Side-chain substitutions in a minibinder against a cyclophilin-type protein

The target is a PPIase cyclophilin-type domain-containing protein from Marchantiales.

Target sequence: MESRTGSWMKMMMAGGRTEDSGGWQRVFLLAVVFCTARFCHAEIGSREDAFVGYSEKSYKKTVFPAPRHGNEFLIFSTRFGDIRVELLPESSPNAVKYMKSLVTQRLMDGCSFYRAEPAGPTIDEGRDSIRPGYALVQGGLYSCGRQETKNLHVETAVNNTKGAVSLITGTSEFFFNLEAHPEWDGSFSVFGKVVDIDSWNVLRRIVALPTRQEAHSSGTILRMLQSPVPFKTRLELPTPIQGS

Starting binder sequence: PQPRNMSLEQVLKRLRDYYKKYPEQLIETLGDDIEKEISQYSFGFTDEEFEEAKKFMEELAKEL

Predicted starting complex, target first:
């Protein structure tokens, strides 16, 4: 896939026409919308890679690769449970360092997930067409009044696969990929991945919560959680390797 | 609830066209109660419309 990354960056940059002097962070905070306007599934071998009809049990099992030994976890604790994110410091060292600094400085205390976009067909208020959902859960320092511009070089070693967690370029905001988004590869630093089904189910519960629709200055309709989901964060070291 | 500008019939016609393009997504929608709940919010269905749409999607999956 991948070869379209530059085209998505141009689309995101062009969408930056909302560049009133105070608006750049909000434009980047919401710029994921431009990249999601073209729902392109490049992931082959999803949980539907073999035709099975619509047997529910065959499709509900999402397989998460075992975490790598020695990697730390970033834990988001919510009222629905914990979301465990394996950090990927070898692939995205700068984004990981930044996210860990937010945790250790307690800068995410009082922050929330504030935007939730379902996968699948979506109808926007006042529109008469069906579009692919943007398929993400987004949070960050915007929700707690601490948003900042963060100019990290984009780290492209990991693709935006289902369960990948990405830092929005130029911002303090991040999102969970609820579907593969190959159209976003190379545009956002993937700093972590969801590691288990319990975490995945928390994300799915969040995306099912009621939203209100908010028009971005670009004309894209965003789904903002009516009641943002607060979280606390912590770092969790991997289980120490025993002599066994 | 989200208002919509289309009749149930119009929504279902567009859903058929959508799932012909993305048949893998139909299976996901049928396979999880959470996805069914999201569909109700996304389309602004009443409870009665949602049950009709669910039956429509189950029959559509047999065609695809």
């Amino acid at each position: 896939m991948e070869s379209r990354t530059g085209s998505w960056m141009k689309m995101m940059m062009a969408g930056g026409r909302t560049e009133d002097s105070g608006g750049w962070q909000r434009v980047f905070l919401l710029a994921v919308v431009f990249c999601t306007a073209r729902f392109c599934h490049a992931e082959i071998g999803s949980r539907e890679d073999a035709f099975v009809g619509y047997s529910e049990k065959s499709y509900k099992k999402t397989v998460f690769p075992a975490p790598r030994h020695g990697n730390e976890f970033l834990i988001f604790s919510t009222r629905f449970g914990d979301i465990r994110v394996e950090l990927l410091p070898e692939s995205s060292p700068n984004a990981v360092k930044y996210m860990k600094s937010l945790v250790t400085q307690r800068l995410m205390d009082g922050c929330s997930f504030y935007r939730a976009e379902p996968a699948g067909p979506t109808i926007d208020e006042g529109r008469d067409s069906i579009r692919p959902g943007y398929a993400l859960v987004q949070g960050g320092l915007y929700s707690c009044g601490r948003q900042e511009t963060k100019n990290l070089h984009v780290e492209t070693a990991v693709n935006n696969t289902k369960g990948a967690v990405s830092l929005i370029t130029g911002t303090s905001e991040f999102f969970f990929n609820l579907e593969a988004h190959p159209e976003w590869d190379g545009s956002f630093s993937v700093f972590g991945k969801v590691v288990d089904i319990d975490s995945w189910n928390v994300l799915r519960r969040i995306v099912a919560l009621p939203t209100r629709q908010e028009a971005h200055s670009s004309g894209t309709i965003l789904r903002m959680l009516q009641s943002p989901v607060p979280f606390k964060t912590r770092l969790e070291l991997p289980t120490p390797i025993q002599g066994s | 609830p989200q208002p919509r500008n289309m009749s149930l019939e119009q929504v279902l016609k567009r859903l058929r066209d959508y799932y012909k393009k993305y048949p893998e997504q139909l299976i996901e929608t049928l396979g999880d109660d959470i996805e069914k709940e999201i569909s109700q919010y996304s389309f602004g269905f009443t409870d009665e419309e949602f049950e009709e749409a669910k039956k429509f999607m189950e029959e559509l999956a047999k065609e695809l």

All structures here are models, and the effects on binding are estimates drawn from them, untested by experiment.

The first mutant carries Y18R. Tyr18, in the binder's first helix, lies against Gly120, Pro121, Ile130 and Pro132 of a target loop. The substitution is computed to be strongly unfavorable, and no reliable bound pose emerges. An aromatic ring probably suits this nonpolar, proline-rich surface much better than a flexible, charged side chain.

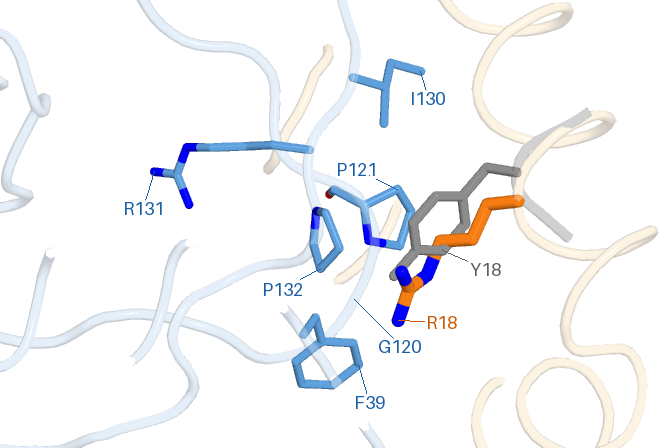
Y18R near target Pro121, Ile130 and Pro132, with the old side chain gray, the new one orange and target residues blue. Here and below, any dashes link polar atoms that lie close in one sampled model; the text counts only contacts that most of the models share.

E28D and L30N come together in helix 2. Binder Glu28 forms salt bridges with target Arg47 and Lys162, while Leu30 has no lasting contact. By the model, this mutant is less likely to bind, and its placement is uncertain. The shorter acid or a disturbance of the binder's fold by asparagine could be responsible.

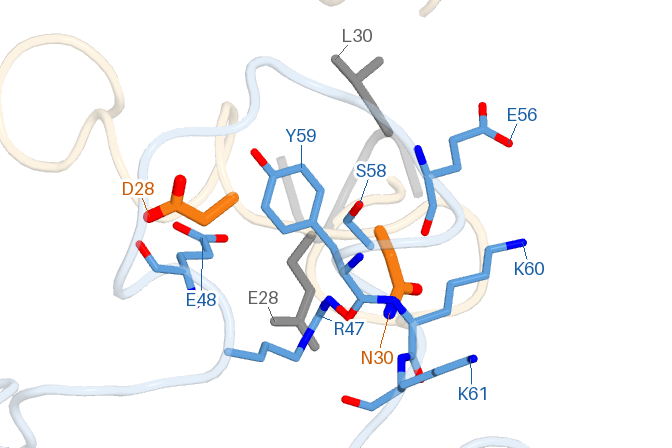
E28D and L30N, with target Arg47, Tyr59 and Lys60.

The next mutant pairs I27F with F43I. Binder Ile27 grazes target Tyr59, and Phe43, in helix 3, rests on target Pro121 and Ile123. The pair is computed to be highly unfavorable. No dependable complex is found, so poorer packing by the shorter, β-branched isoleucine is only one possible cause.

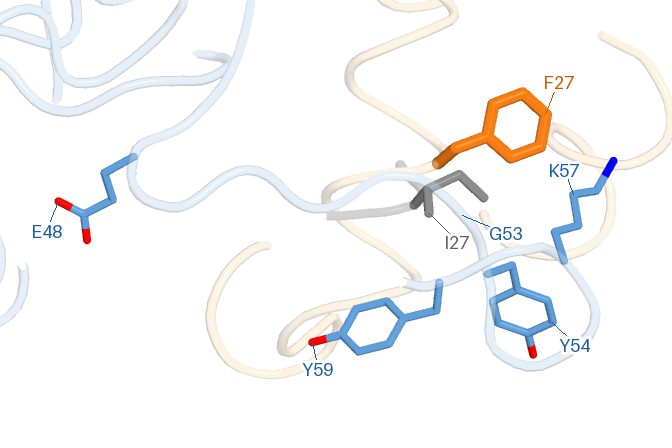
I27F, with target Tyr54 and Tyr59.

D32L and F43V replace the same phenylalanine along with Asp32, a binder loop residue that pairs with target Arg204. Binding is much less likely, by the model, and the pose is again unresolved. Both a charge and nonpolar bulk are removed, and either loss could matter.

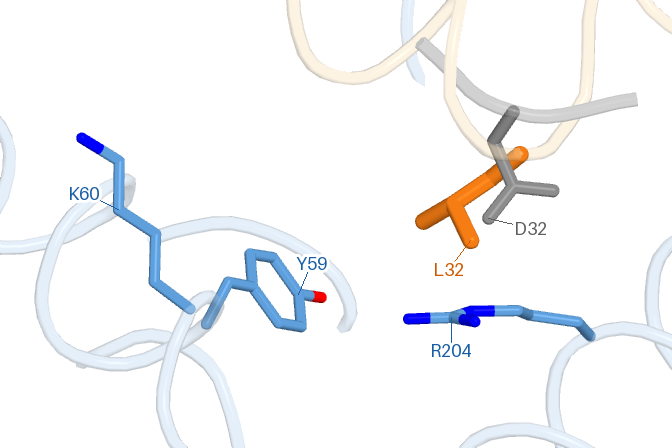
D32L, with target Tyr59, Lys60 and Arg204.

L15M and I38P alter helices 1 and 3. Binder Leu15 contacts target Pro121 and Ile130, and Ile38 sits against target Pro118, Val207 and Ala208. The combination is computed to be unfavorable. Met15 only brushes its partners, Pro38 holds none, and the binder shifts. Its Asp33 replaces Glu35 in pairing with target Arg204, and its Tyr41 leaves target Pro210. Proline may distort the helix, though its effect is not isolated.

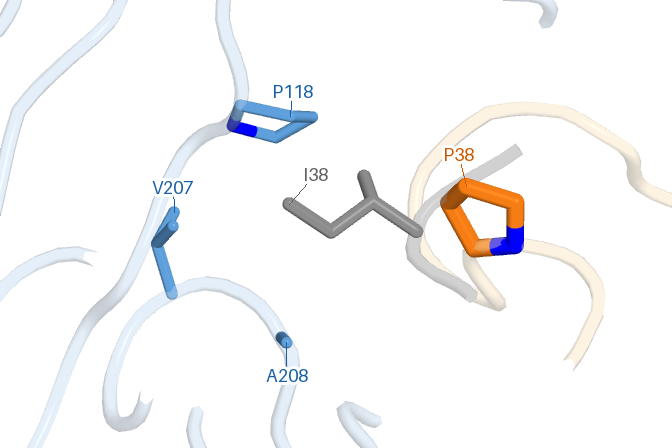
I38P, with target Pro118, Val207 and Ala208.

R14Q is tried with K36L. In helix 1, Arg14 hydrogen-bonds to the backbone of target Asp128 and touches Ile130; binder Lys36 has no persistent partner. This mutant is far more likely to bind, by the model, and becomes the parent. Gln14 bonds to the backbones of both target residues and packs against target Ser129 and Ile130. Binder Phe43 gains target Thr122 and Ile130, while Ile38 trades target Pro118 for Arg204. An amide both donates and accepts hydrogen bonds, which plausibly suits exposed loop backbone, but Leu36, though still free of the target, may contribute.

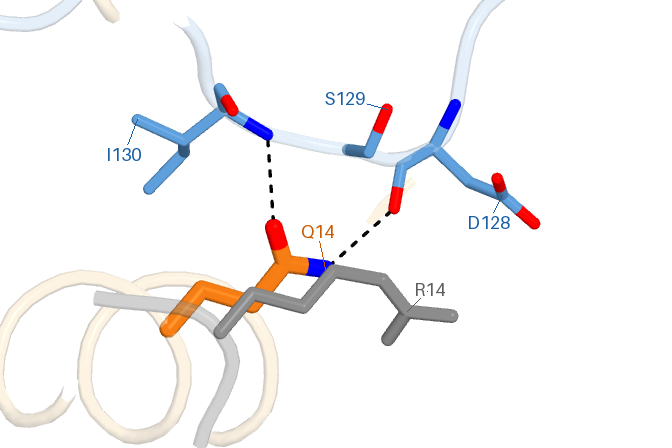
R14Q, with target Asp128, Ser129 and Ile130.

P3I and S42L change two lightly engaged binder residues: Pro3 near target Glu125, and Ser42 near target Pro118, Pro121, Thr122 and Ile123. The computed effect is neutral, and neither is kept. Ile3 makes no stable contact, Leu42 meets target Pro118, and in a shifted pose binder Gln2 hydrogen-bonds to target Arg223. These new contacts bring no evident net gain.

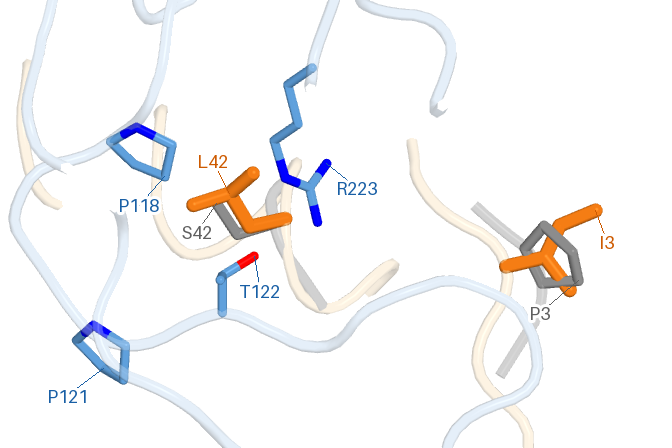
S42L and P3I, with target Pro118, Pro121, Thr122 and Arg223.

S39L replaces a helix 3 serine that has no regular contact with the target. It is computed to be favorable and joins the parent. Leu39 just reaches target Pro121 as the pose shifts and binder Ile38 leaves target Arg204. So light a contact explains little; leucine's greater helix propensity may help.

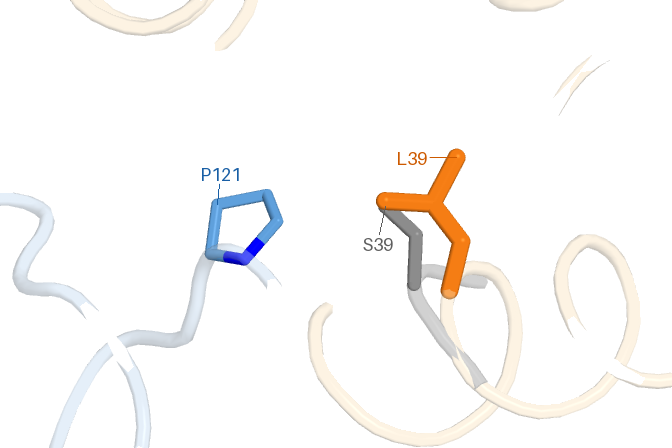
S39L, with target Pro121.

In P23F, the residue replaced opens helix 2 and does not engage the target. By the model, the mutant is far less likely to bind, and it cannot be placed reliably. Contacts do not explain this; proline may set the turn between the binder's helices.

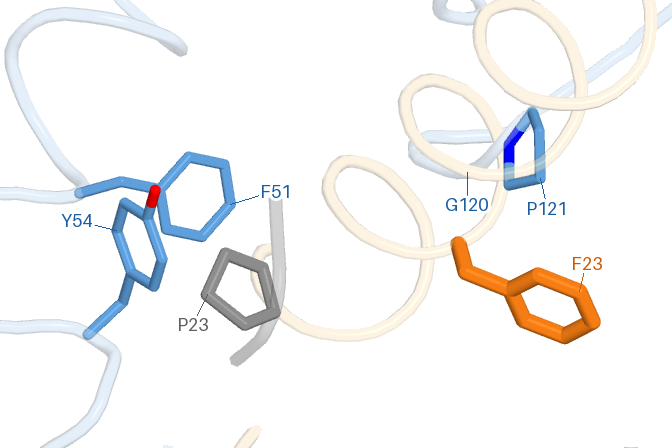
P23F, with target Phe51, Tyr54 and Pro121.

L15K is combined with E28D. Binder Leu15 covers target Pro121 and Ile130, whereas Glu28 now only skims target Lys162. The result is computed to be very unfavorable, with no trustworthy pose. Burying lysine's charge on a nonpolar patch is the likelier cause, although Asp28 cannot be excluded.

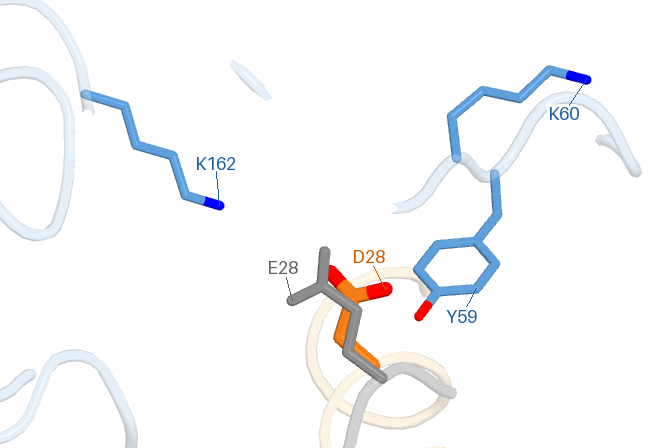
E28D, with target Tyr59, Lys60 and Lys162.

I27Y changes a helix 2 residue that, in this parent, keeps no hold on the target. Binding is about as likely as before, by the model, and the parent stands. Tyr27 settles against target Tyr54 and Tyr59, but these aromatic contacts apparently add little.

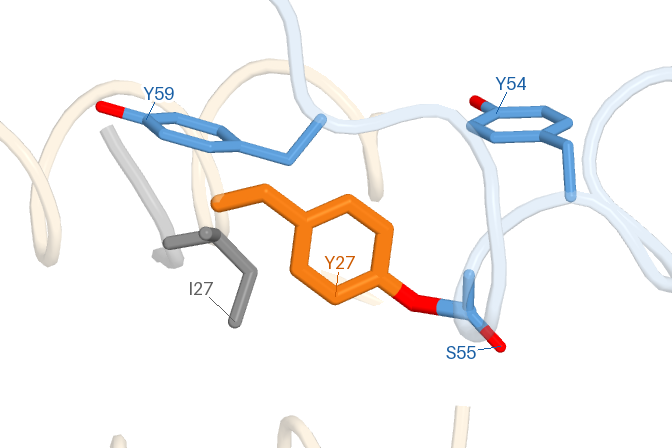
I27Y, with target Tyr54, Ser55 and Tyr59.

E28W puts a large ring in place of the glutamate that grazes target Lys162. The substitution is computed to be neutral and is not retained. Trp28 lies against target Glu179, and the acid at this binder position seems dispensable in the current parent.

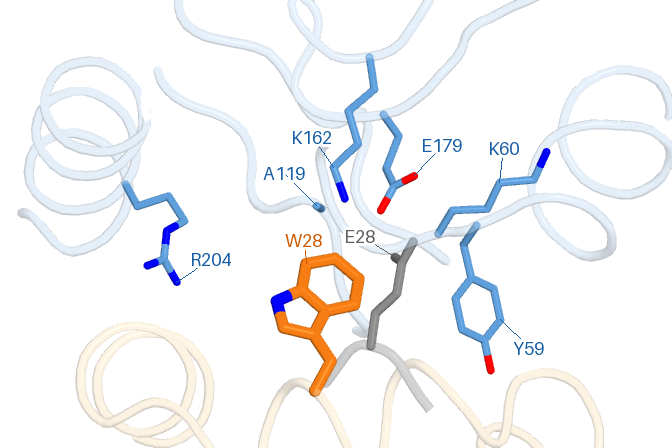
E28W, with target Lys162 and Glu179.

E24Q removes a charge from helix 2, where Glu24 has no consistent target partner. The modeled likelihood of binding is essentially unchanged, so Glu24 stays. Gln24 touches target Tyr59, perhaps too peripherally to matter.

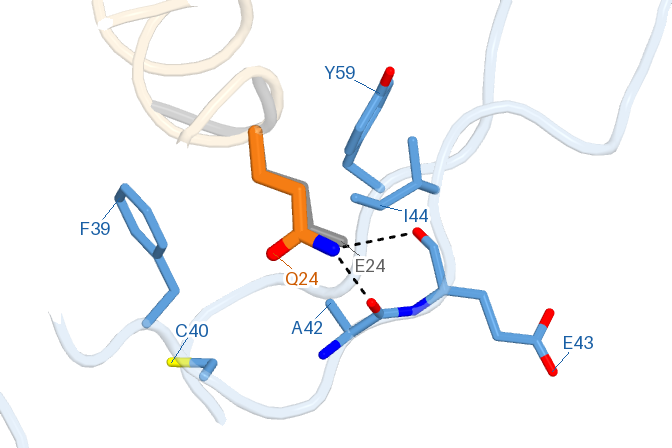
E24Q, with target Ile44 and Tyr59.

I27H returns to the binder's unengaged Ile27. It too is computed to be neutral and is left behind. His27 leans on target Tyr59, again suggesting that contact with this ring offers little.

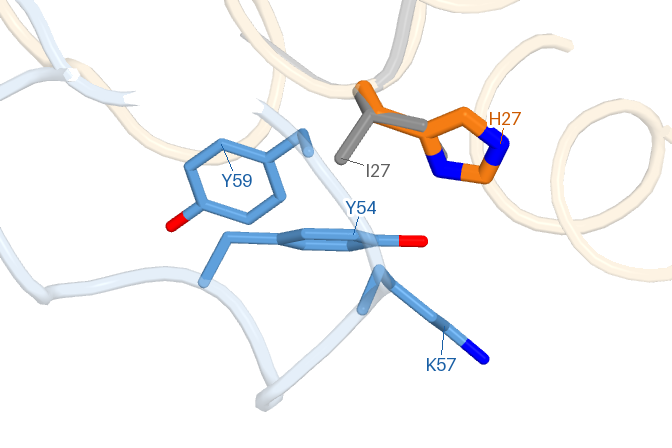
I27H, with target Tyr54, Lys57 and Tyr59.

F43M replaces the binder ring lying against target Pro121, Thr122, Ile123 and Ile130. By the model, this mutant is more likely to bind, and it becomes the parent. Met43 keeps those partners, while binder Gln2, Val11 and Leu39 gain packing on target Glu125, Ile123 and Pro121, respectively. A long, unbranched side chain may fill the site while letting its neighbors approach. Isoleucine and valine lack that reach, though neither was tried alone.

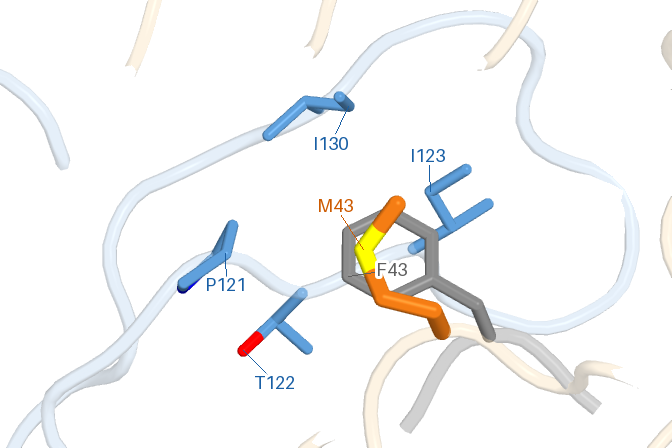
F43M, with target Pro121, Thr122, Ile123 and Ile130.

I34W enlarges a helix 3 residue that rests on target Arg204. The substitution is computed to be unfavorable and is dropped. Trp34 touches both Arg204 and Arg205 of the target, so lost contact is no explanation; its bulk may fit poorly beside the salt bridges.

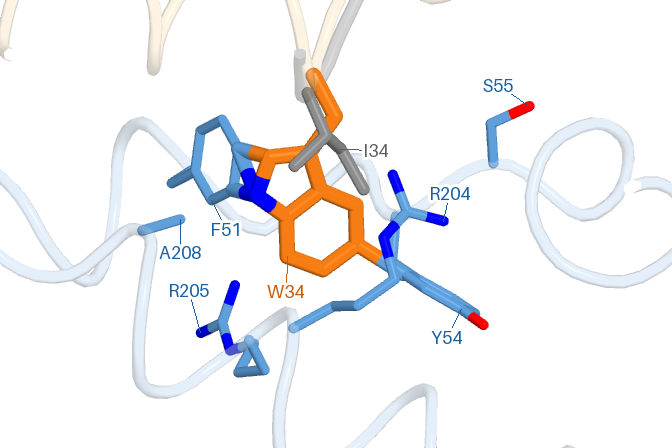
I34W, with target Arg204, Arg205 and Ala208.

The best design carries R14Q, K36L, S39L and F43M. By the model, it is far more likely to bind than the starting binder, and its interface is predicted with confidence.

Final binder sequence: PQPRNMSLEQVLKQLRDYYKKYPEQLIETLGDDIELEILQYSMGFTDEEFEEAKKFMEELAKEL

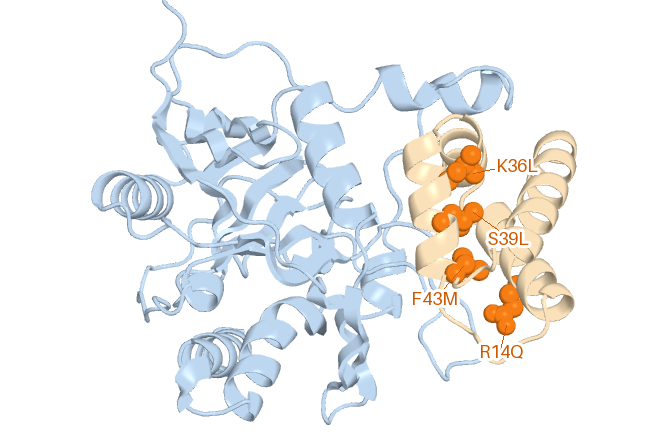
The final complex, with the target pale blue, the binder pale orange and the substituted side chains as orange spheres.

The predictions favor a binder that covers the target loop from Pro118 to Pro132 with nonpolar side chains: an aromatic ring at binder position 18, leucines at 15 and 39, and methionine at 43, supported by Met6, Val11 and Tyr19. Neutral polar groups, the binder's Gln14 (introduced together with Leu36) and Ser42, hydrogen-bond to that loop's backbone. Nearby, binder Asp32 and Glu35 pair with target Arg204, moderately sized Ile34 and Ile38 fit against the same target helix, and Tyr41 reaches target Pro210 and Thr211.

The predictions disfavor arginine at binder position 18, tryptophan at 34 and phenylalanine in place of Pro23. Paired substitutions also caution, less firmly, against lysine at 15, proline at 38, β-branched residues at 43 and loss of the acid at 32. Extra contacts from helix 2 toward target Tyr59 or Glu179 bring no predicted benefit.